A proline in a surface loop, flanked by two aspartates, is the landmark of this site on a bacterial FAS1-like dehydratase domain-containing protein. Beside it lie a helix and a mixed patch of greasy and charged side chains. The binder was an antibody Fv.

Target sequence: MPVNPDLQGRVYPPTAPLLVTAARIAEFAAAVGASDPAAPIAPPTFAIVVQQAALDALLADPDAGFEIRDVVHGEQRFALARPIVPGDELTGTMSVTGIRTLGANAMVTAETRIADASGETVATATSMLLVGGGS

Starting Fv: VH: EVQLQQSGPELVKPGASVKVSCKASGYTFTNYTMYWVKQSHGKSLEWIGYIYPRSGFTSYNQKFKGKATLTVDKSSSTAFMHLNSLTSEDSAVYYCARSKKPFMRVMGYWGQGTSVTVSS VL: DIVLTQSPASLAVSLGQRATISCKASQSLGFFLFNRLNWYQQKPGQPPKLLIYAASTRASAIPARFSGSGSGTDFTLNIHPVQEEDAATYYCQQSIQGPLTFGGGTKLEIK

This is the structural model for those sequences.
């Protein structure tokens, strides 16, 4: 078993708040080749910054049964409830929503709820991780 | 206030075993990974392994598999490292260290160290 | 295993000046957006003390004169301005994969 099945349903502590600034939005937008890097809102994929911070907890889970080197990051999907804008303070809370065994490997599905300072959901990120059985 | 209190110095003969304790206080023992680190005199630090007290799950540096065994006693909030078949190369200061936060592979809090001396 | 090579092995720096310590990794310490490289300070007879984690994030109560930078395989710890209490040995450490490994250390002395 390449992953601990008890990860199913596990919820990790929220990340430290990330302050969204116009400079961060512009830097990200330029890096990903957005059509309007000076736009006053973040591209929808900006949520990956918060999702990646939340992923750290899963990858550092002592109980997970795998190492970072065993992970291939598969699909990453985002559903925004609203645009991300300068002034937002975002936290990500990751949970494991699914584990599916694929031969010697496993697919771990994780959801990250991205919330603003008021606790309102701004976005939900779904991450699919392929975990190898070589550990 | 997080504290890790390690057992006192050990002077032992080659071939013997030793069990180093690390008593934790000031936090919920089962929520944080406990790391063990070796420092030989005049040398850098070597990671031995870790134990997650909630489940008892362990991960070892391959170099220390068979040499070190990590356990916990949840009721006393104490972590243990057992070293067997001691040789002079096992003479070192041994530290326990707790993760900085739950689910973070960063050694944020350290015990005072336990000196183990294997007579030559 | 990931080898961390620190340079210099020792340095002496005048009070108030800048100390620069390098750590080079045998393979990338980055996974997505974060570099899994930590810095510790150790004074004689004491355990290591965490200074910096994630390459550039200062640990609690660490003065701003300590800063970390770098990505991938090349990392730097800067201490500016250097103070008397900074005399110590400094270690980098990677936490991207097991076995967790440390650099060989850099001894900082104050002139």
């Amino acid at each position: 078993m390449p992953v601990n099945p008890d990860l199913q349903g596990r919820v990790y502590p929220p990340t430290a708040p990330l302050l969204v600034t116009a400079a961060r939005i512009a830097e990200f937008a330029a890096a990903v080749g957005a059509s309007d890097p000076a736009a006053p809102i973040a591209p929808p994929t900006f949520a990956i910054v918060v999702q990646q911070a939340a992923l750290d907890a899963l990858l550092a889970d002592p109980d997970a049964g795998f190492e970072i080197r065993d992970v291939v990051h598969g699909e990453q999907r985002f559903a925004l409830a609203r645009p991300i804008v300068p002034g937002d303070e975002l936290t990500g809370t990751m949970s494991v929503t699914g584990i599916r065994t694929l031969g010697a490997n496993a697919m771990v599905t994780a959801e990250t709820r991205i919330a603003d300072a008021s606790g309102e959901t701004v976005a939900t990120a779904t991450s699919m991780l392929l975990v190898g059985g070589g550990s | 206030e997080v504290q890790l209190q390690q057992s006192g110095p050990e002077l032992v003969k080659p071939g013997a075993s030793v069990k180093v304790s690390c008593k934790a206080s000031g936090y919920t023992f089962t929520n944080y990974t406990m790391y063990w680190v070796k420092q030989s005199h005049g040398k850098s630090l070597e990671w031995i392994g870790y134990i997650y007290p909630r489940s008892g799950f362990t991960s070892y540096n391959q170099k220390f598999k068979g040499k070190a065994t990590l356990t916990v006693d949840k009721s006393s909030s104490t972590a243990f490292m057992h070293l067997n078949s001691l040789t002079s190369e096992d003479s070192a200061v041994y530290y326990c260290a707790r993760s900085k936060k739950p689910f973070m592979r960063v050694m944020g809090y350290w015990g005072q160290g336990t000196s183990v001396t294997v007579s030559s | 295993d990931i080898v961390l090579t620190q340079s210099p092995a020792s340095l002496a720096v005048s009070l108030g000046q800048r100390a620069t310590i390098s750590c080079k990794a045998s393979q990338s310490l980055g996974f997505f957006l974060f570099n899994r490289l930590n810095w510790y300070q150790q004074k004689p007879g004491q355990p290591p003390k965490l200074l910096i984690y994630a390459a550039s994030t200062r640990a609690s109560a660490i003065p701003a004169r300590f800063s970390g930078s770098g990505s991938g395989t090349d990392f730097t710890l800067n201490i500016h301005p250097v103070q008397e209490e900074d005399a110590a040995t400094y270690y980098c450490q990677q936490s991207i994969q097991g076995p967790l490994t440390f650099g060989g250390g850099t001894k900082l002395e104050i002139k």

Nothing was measured in a lab: every structure was predicted, and every effect was judged by computation. H: and L: mark the antibody's heavy and light chains, each numbered sequentially, and residues without a prefix belong to the target.

The first step combined H:Y50F, H:Y52F and H:R105A, and predicted affinity fell sharply. Both CDR-H2 tyrosines had rested against that proline, Pro62, with H:Tyr52 also reaching Asp63. In CDR-H3, H:Arg105 had touched Ala60 and formed a salt bridge with Glu67. The variant could not be placed reliably, so the loss of the hydroxyls could not be separated from the loss of the charge.

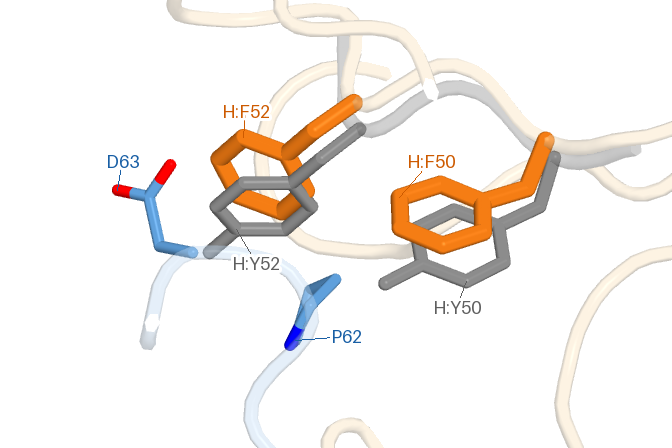
H:Y50F and H:Y52F near Pro62 and Asp63, overlaid on the earlier pose, with old side chains gray, new ones orange and target residues blue. These views use one predicted model apiece and draw its polar contacts as dashes; only those that persist from model to model count as bonds in the text.

With H:Y52L and L:L33M, computed binding went far down. The first mutation removed a flat ring from Pro62 and Asp63, while the second put a more flexible chain where CDR-L1 had met Val49 and Gln52. Aromatic faces often stack well on proline, which may have mattered, but no dependable pose emerged.

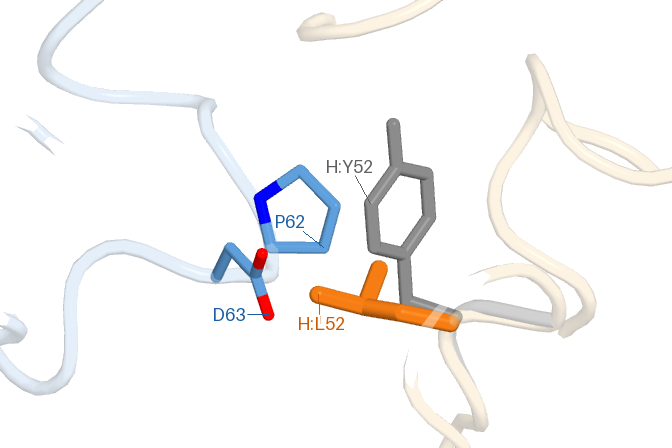
H:Y52L beside Pro62 and Asp63, overlaid on the earlier pose.

Next came H:F57I and H:F103V, and the modelled interface deteriorated badly. H:Phe57 had been another CDR-H2 ring against Pro62, and H:Phe103 in CDR-H3 had spanned Tyr12, Pro13, Ala57, Asp61 and Pro62. Valine was probably too short to cover that surface, although the variant's placement was too uncertain to show it.

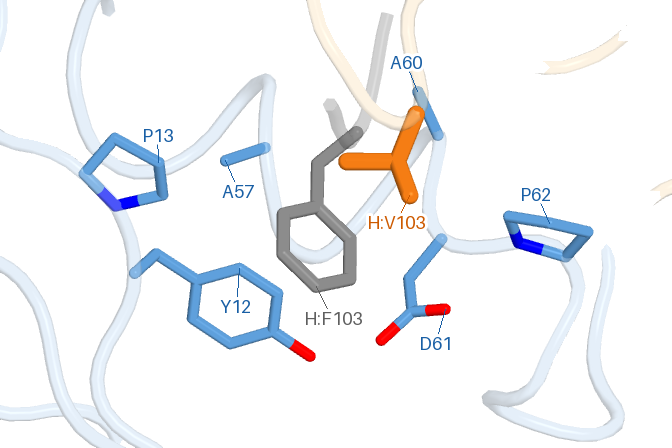
H:F103V with Tyr12, Pro13, Ala57, Asp61 and Pro62.

The CDR-L1 pair L:F31G and L:F32N was computed to be strongly unfavorable. L:Phe31 had covered the hydrophobic patch of Leu59, Ile68 and Val71, and L:Phe32 had lain against Gln52, Leu55 and His73. No credible pose remained, plausibly because so much nonpolar surface had gone.

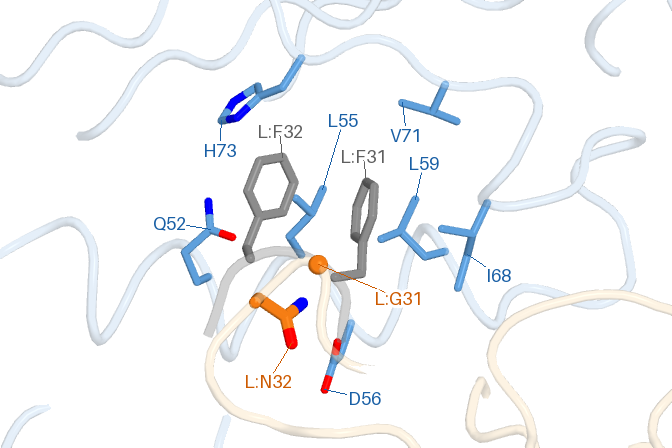
L:F31G and L:F32N overlaid on the earlier pose, near Gln52, Leu55, Leu59, Ile68, Val71 and His73.

When L:F31G was paired with H:F57L, predicted affinity decreased steeply, again without a trustworthy pose. Glycine offered the hydrophobic patch no side chain at all, making it a suspect in both variants. However, this one also took a ring away from Pro62.

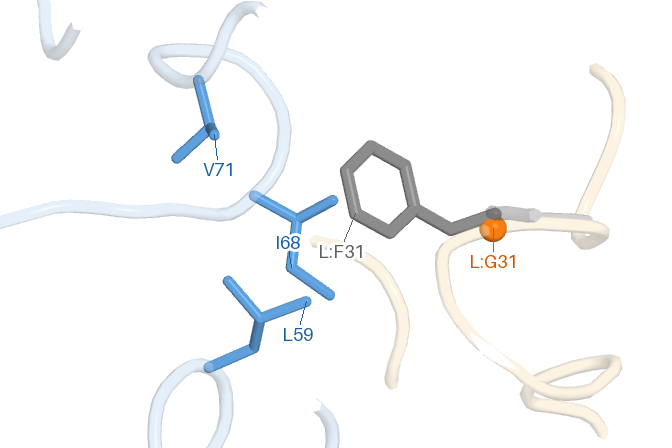
L:F31G overlaid on the earlier pose, with Leu59, Ile68 and Val71.

The sixth step introduced H:F103Y and L:F34R. Predicted affinity rose, and the pair became the running best. H:Tyr103 kept the phenylalanine's contacts. In CDR-L1, L:Phe34 had touched Gln52 and Ala53, whereas the arginine lay along Gln52 and formed a salt bridge with Asp56, already a partner of L:Arg36. That charge pairing was a plausible source of the gain, though neither mutation was tested alone.

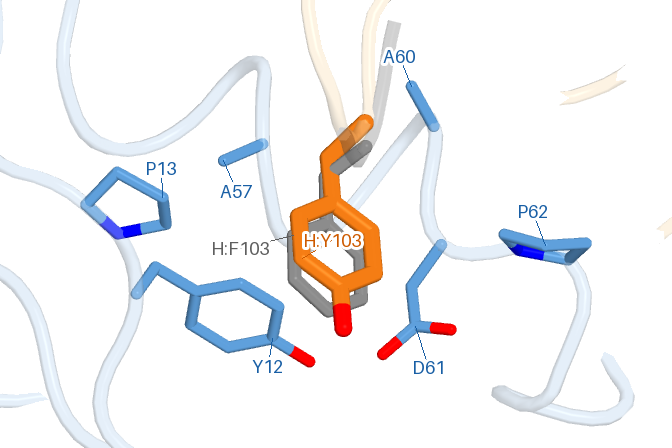
H:F103Y with Tyr12, Pro13, Ala57, Asp61 and Pro62.

Adding L:F32L and L:G98T improved the modelled interface, and both were carried forward. The leucine kept Gln52 and His73 but lost the ring's contacts with Ile48 and Leu55. In CDR-L3, the glycine had only grazed Glu67 and Arg69, but threonine nestled against Glu67, hydrogen-bonded to it and made a backbone hydrogen bond with Arg69. H:Tyr50 also gained a hydrogen bond to the Pro62 backbone. The new polar contacts may have outweighed the lost packing.

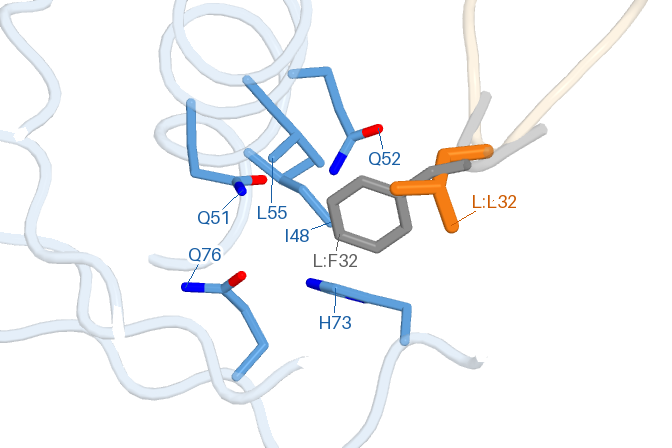
L:F32L with Ile48, Gln52, Leu55 and His73.

Computed binding went down with H:Y52D and H:S55T. The aspartate still touched Pro62, but it set a negative charge close to Asp63, where repulsion would be expected. H:Tyr50 lost its hydrogen bond too. At H:55, threonine only brushed Asp63, as serine had in the running best.

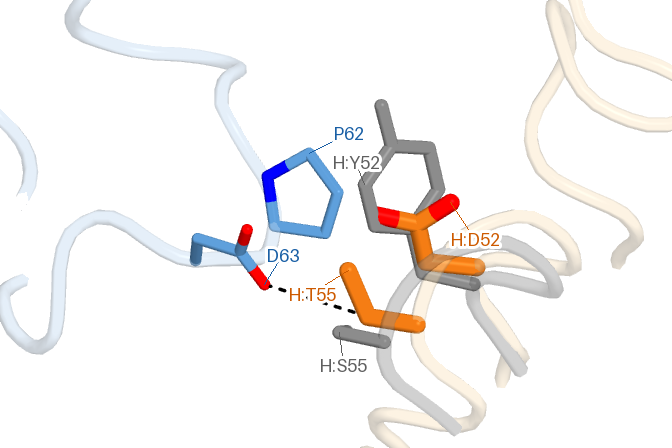
H:Y52D and H:S55T beside Pro62 and Asp63.

The ninth step brought H:F57K, H:S99D and L:L32Y, and predicted affinity increased, making this the running best. L:Tyr32 kept Gln52, reached Leu55 and Leu59, and hydrogen-bonded to His73, while L:Leu33 regained a contact with Val49 and made a backbone hydrogen bond with Gln52. H:Lys57 only skimmed the loop that the phenylalanine had leaned on, and H:99 in CDR-H3 had no lasting target contact before or after. The tyrosine offered the most visible explanation, although extra positive charge near Asp63 might also have helped.

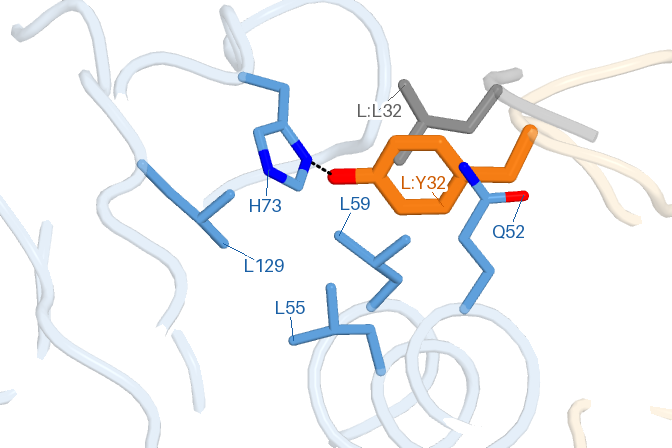
L:L32Y with Gln52, Leu55, Leu59 and His73.

H:M104W with L:T98R was computed to be unfavorable. In CDR-H3, tryptophan made no more of Ala60 than methionine had. L:Arg98 replaced the threonine's side-chain hydrogen bond to Glu67 with a salt bridge and had backbone hydrogen bonds with Glu67 and Arg69. Those contacts looked reasonable and did not explain the decline.

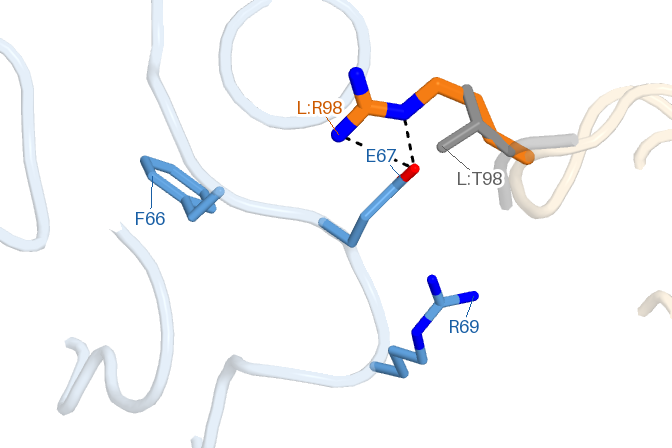
L:T98R with Phe66, Glu67 and Arg69.

H:M104S and L:R36Y left predicted affinity about the same, so neither was kept. H:104 stayed at the fringe of Ala60. In CDR-L1, L:Tyr36 retained the arginine's contact with Ile68 but gave up its salt bridge to Asp56. Elsewhere, some packing was gained, while L:Tyr32 and L:Thr98 lost their hydrogen bonds to His73 and Arg69, respectively.

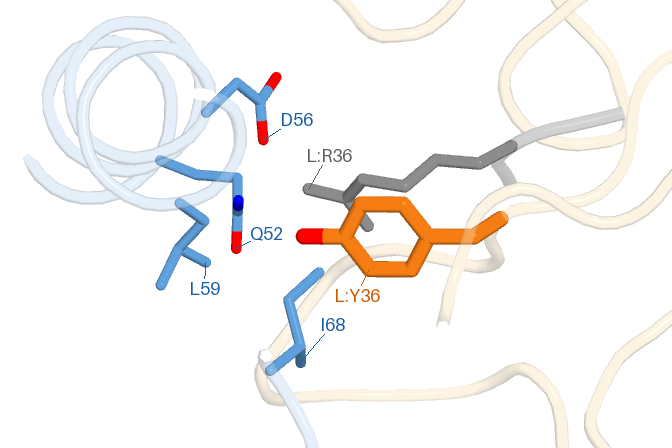
L:R36Y with Gln52, Asp56, Leu59 and Ile68.

Combining L:R36Y with H:N31D also left computed binding essentially level, and the running best stood. H:31, in CDR-H1, made no steady contact in either form. The L:36 salt bridge vanished again, while L:Tyr32 picked up Ile48 and a hydrogen bond to Gln51. Perhaps L:Arg34 satisfied Asp56 well enough to make a second arginine optional.

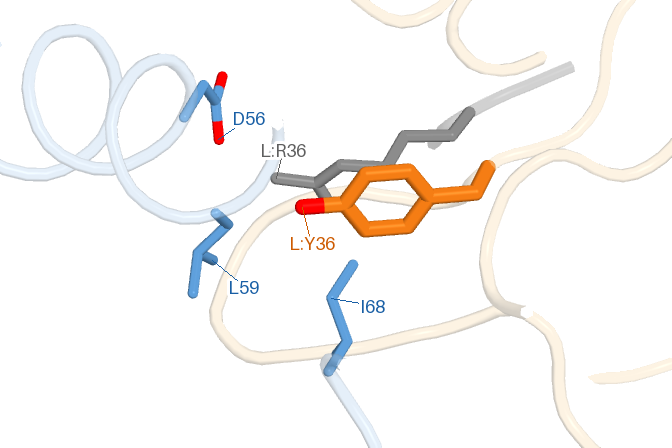
L:R36Y with Asp56, Leu59 and Ile68.

With H:S55H and L:Y32S, predicted affinity fell. H:Ser55 had hydrogen-bonded to Asp63 in the running best, and histidine hardly reached it. L:Ser32 found a hydrogen bond to Gln52 but lost Leu55, Leu59 and His73. Both mutations gave something up, so either could have contributed.

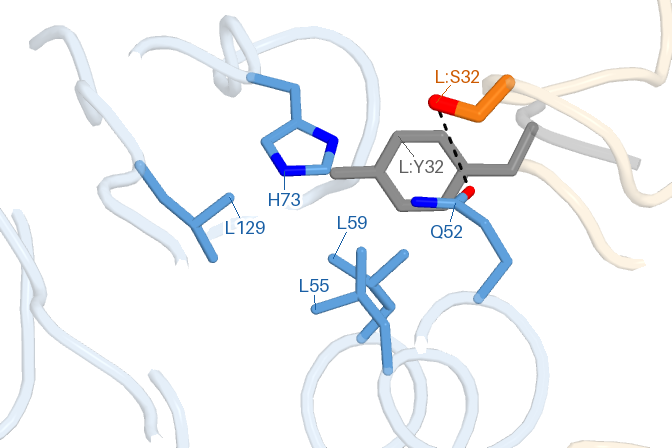
L:Y32S with Gln52, Leu55, Leu59 and His73.

The modelled interface deteriorated severely after H:Y103T and L:T98I. H:Thr103 stayed against Ala57, Asp61 and Pro62, added Ala60 and hydrogen-bonded to the Ala57 backbone, but it no longer reached Tyr12 or Pro13. Isoleucine, lacking a hydroxyl, lost the hydrogen bonds at L:98 and scarcely met Glu67 or Arg69. The neighboring L:Gln97 let go of Arg69 too. Weakening two separate parts of the interface probably accounted for the size of the drop.

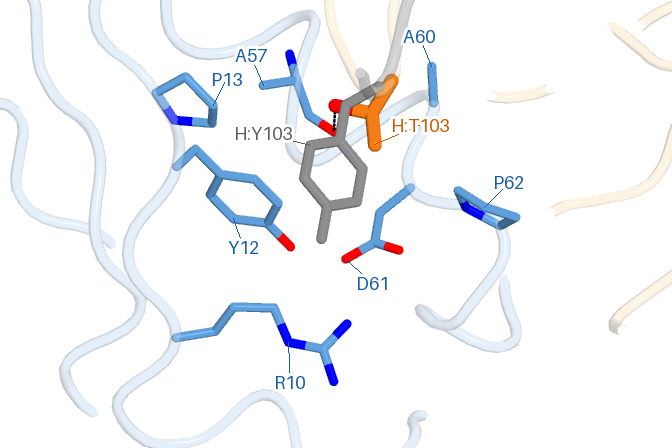
H:Y103T with Tyr12, Pro13, Ala57, Ala60, Asp61 and Pro62.

Three CDR-L1 mutations, L:Y32L, L:L33I and L:R36Y, sent computed binding down. L:Leu32 lost Leu55, Leu59 and the hydrogen bond to His73. L:Ile33 kept the earlier contacts and added Ile48, while L:Tyr36 traded the salt bridge for hydrogen bonds to Gln52 and Asp56. Since L:R36Y had twice appeared in neutral pairs, suspicion fell on the other two mutations or on the combination.

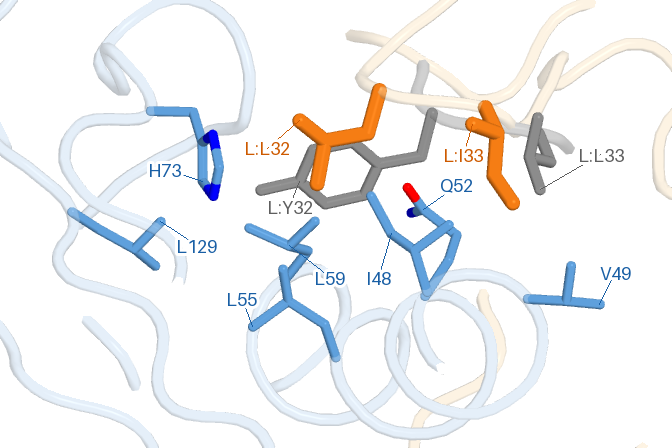
L:Y32L and L:L33I with Ile48, Val49, Gln52, Leu55, Leu59 and His73.

Pairing H:R54H with L:Y32S made little difference to predicted affinity, and the running best stayed. H:54, in CDR-H2, had no persistent target contact either way. L:Ser32 again hydrogen-bonded to Gln52 and lost the ring's wider reach, at no clear overall cost. This suggested that the tyrosine was not indispensable, and that H:S55H may have driven the earlier decline.

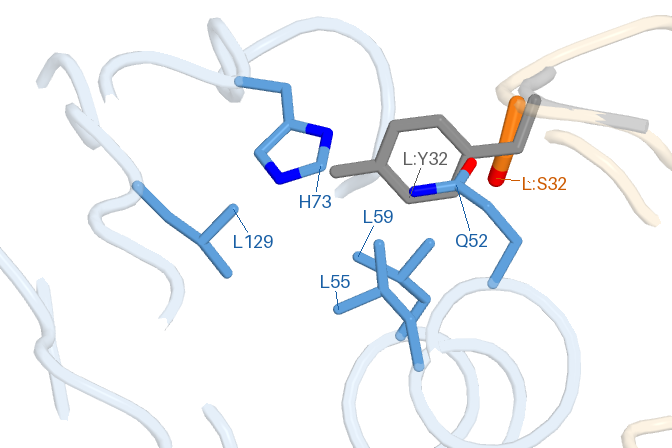
L:Y32S with Gln52, Leu55, Leu59, His73 and Leu129.

H:Y52E together with H:Y103R was computed to be highly unfavorable, and the variant had no reliable pose. Both rings had lain against Pro62. Glutamate would be expected to repel Asp63, and a flexible arginine may have been a poor substitute for the flat surface that had met Tyr12 and Pro13.

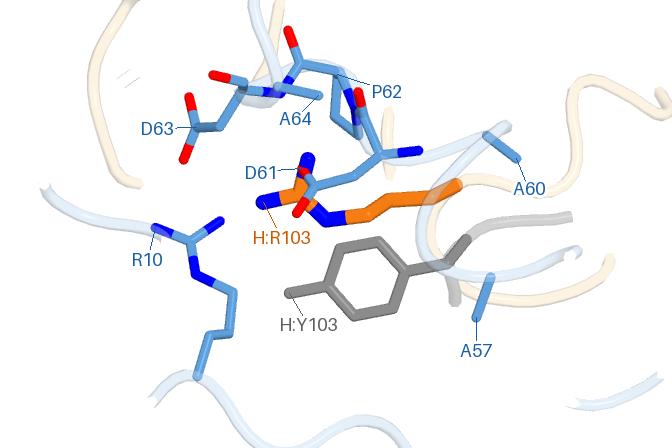
H:Y52E's companion mutation, H:Y103R, overlaid on the earlier pose near Arg10, Ala57, Ala60, Asp61, Pro62 and Asp63.

The best design overall came from the ninth step and carried H:F57K, H:S99D, H:F103Y, L:F32Y, L:F34R and L:G98T. Its predicted affinity was far above that of the start, and its interface was modelled with confidence.

Final Fv: VH: EVQLQQSGPELVKPGASVKVSCKASGYTFTNYTMYWVKQSHGKSLEWIGYIYPRSGKTSYNQKFKGKATLTVDKSSSTAFMHLNSLTSEDSAVYYCARDKKPYMRVMGYWGQGTSVTVSS VL: DIVLTQSPASLAVSLGQRATISCKASQSLGFYLRNRLNWYQQKPGQPPKLLIYAASTRASAIPARFSGSGSGTDFTLNIHPVQEEDAATYYCQQSIQTPLTFGGGTKLEIK

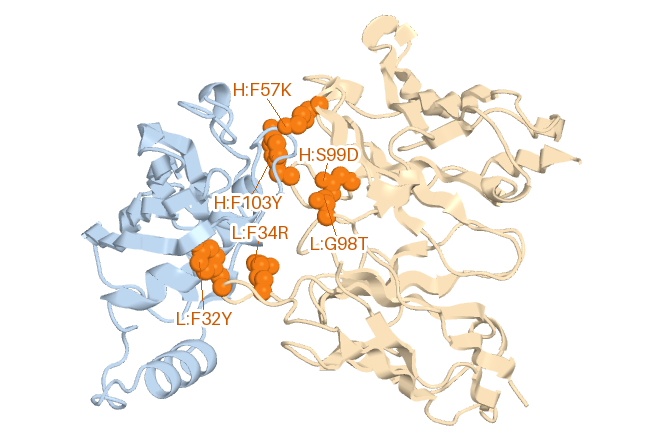
The whole final complex, with the target pale blue, the binder pale orange and side chains that differ from the start as orange spheres.

Because mutations always came in groups, the lessons for single positions are inferences. Around Pro62, the predictions favored aromatic rings: tyrosines at H:50 and H:52, and a phenylalanine or tyrosine at H:103 that also reached Tyr12 and Pro13. Asp63 was suited by a small hydrogen-bonding partner, serine at H:55. Along the helix and neighboring patch, they favored a large hydrophobic side chain at L:31 over Leu59, Ile68 and Val71, and arginine at L:34 for Asp56. Tyrosine at L:32 fitted well against His73, though that position and L:36 allowed some latitude. Glu67 was best served by threonine at L:98 alongside arginine at H:105.

The predictions argued against acidic side chains at H:52 beside Asp63, small or charged replacements at H:103, glycine at L:31, and swapping the L:98 hydroxyl for a greasy or long side chain.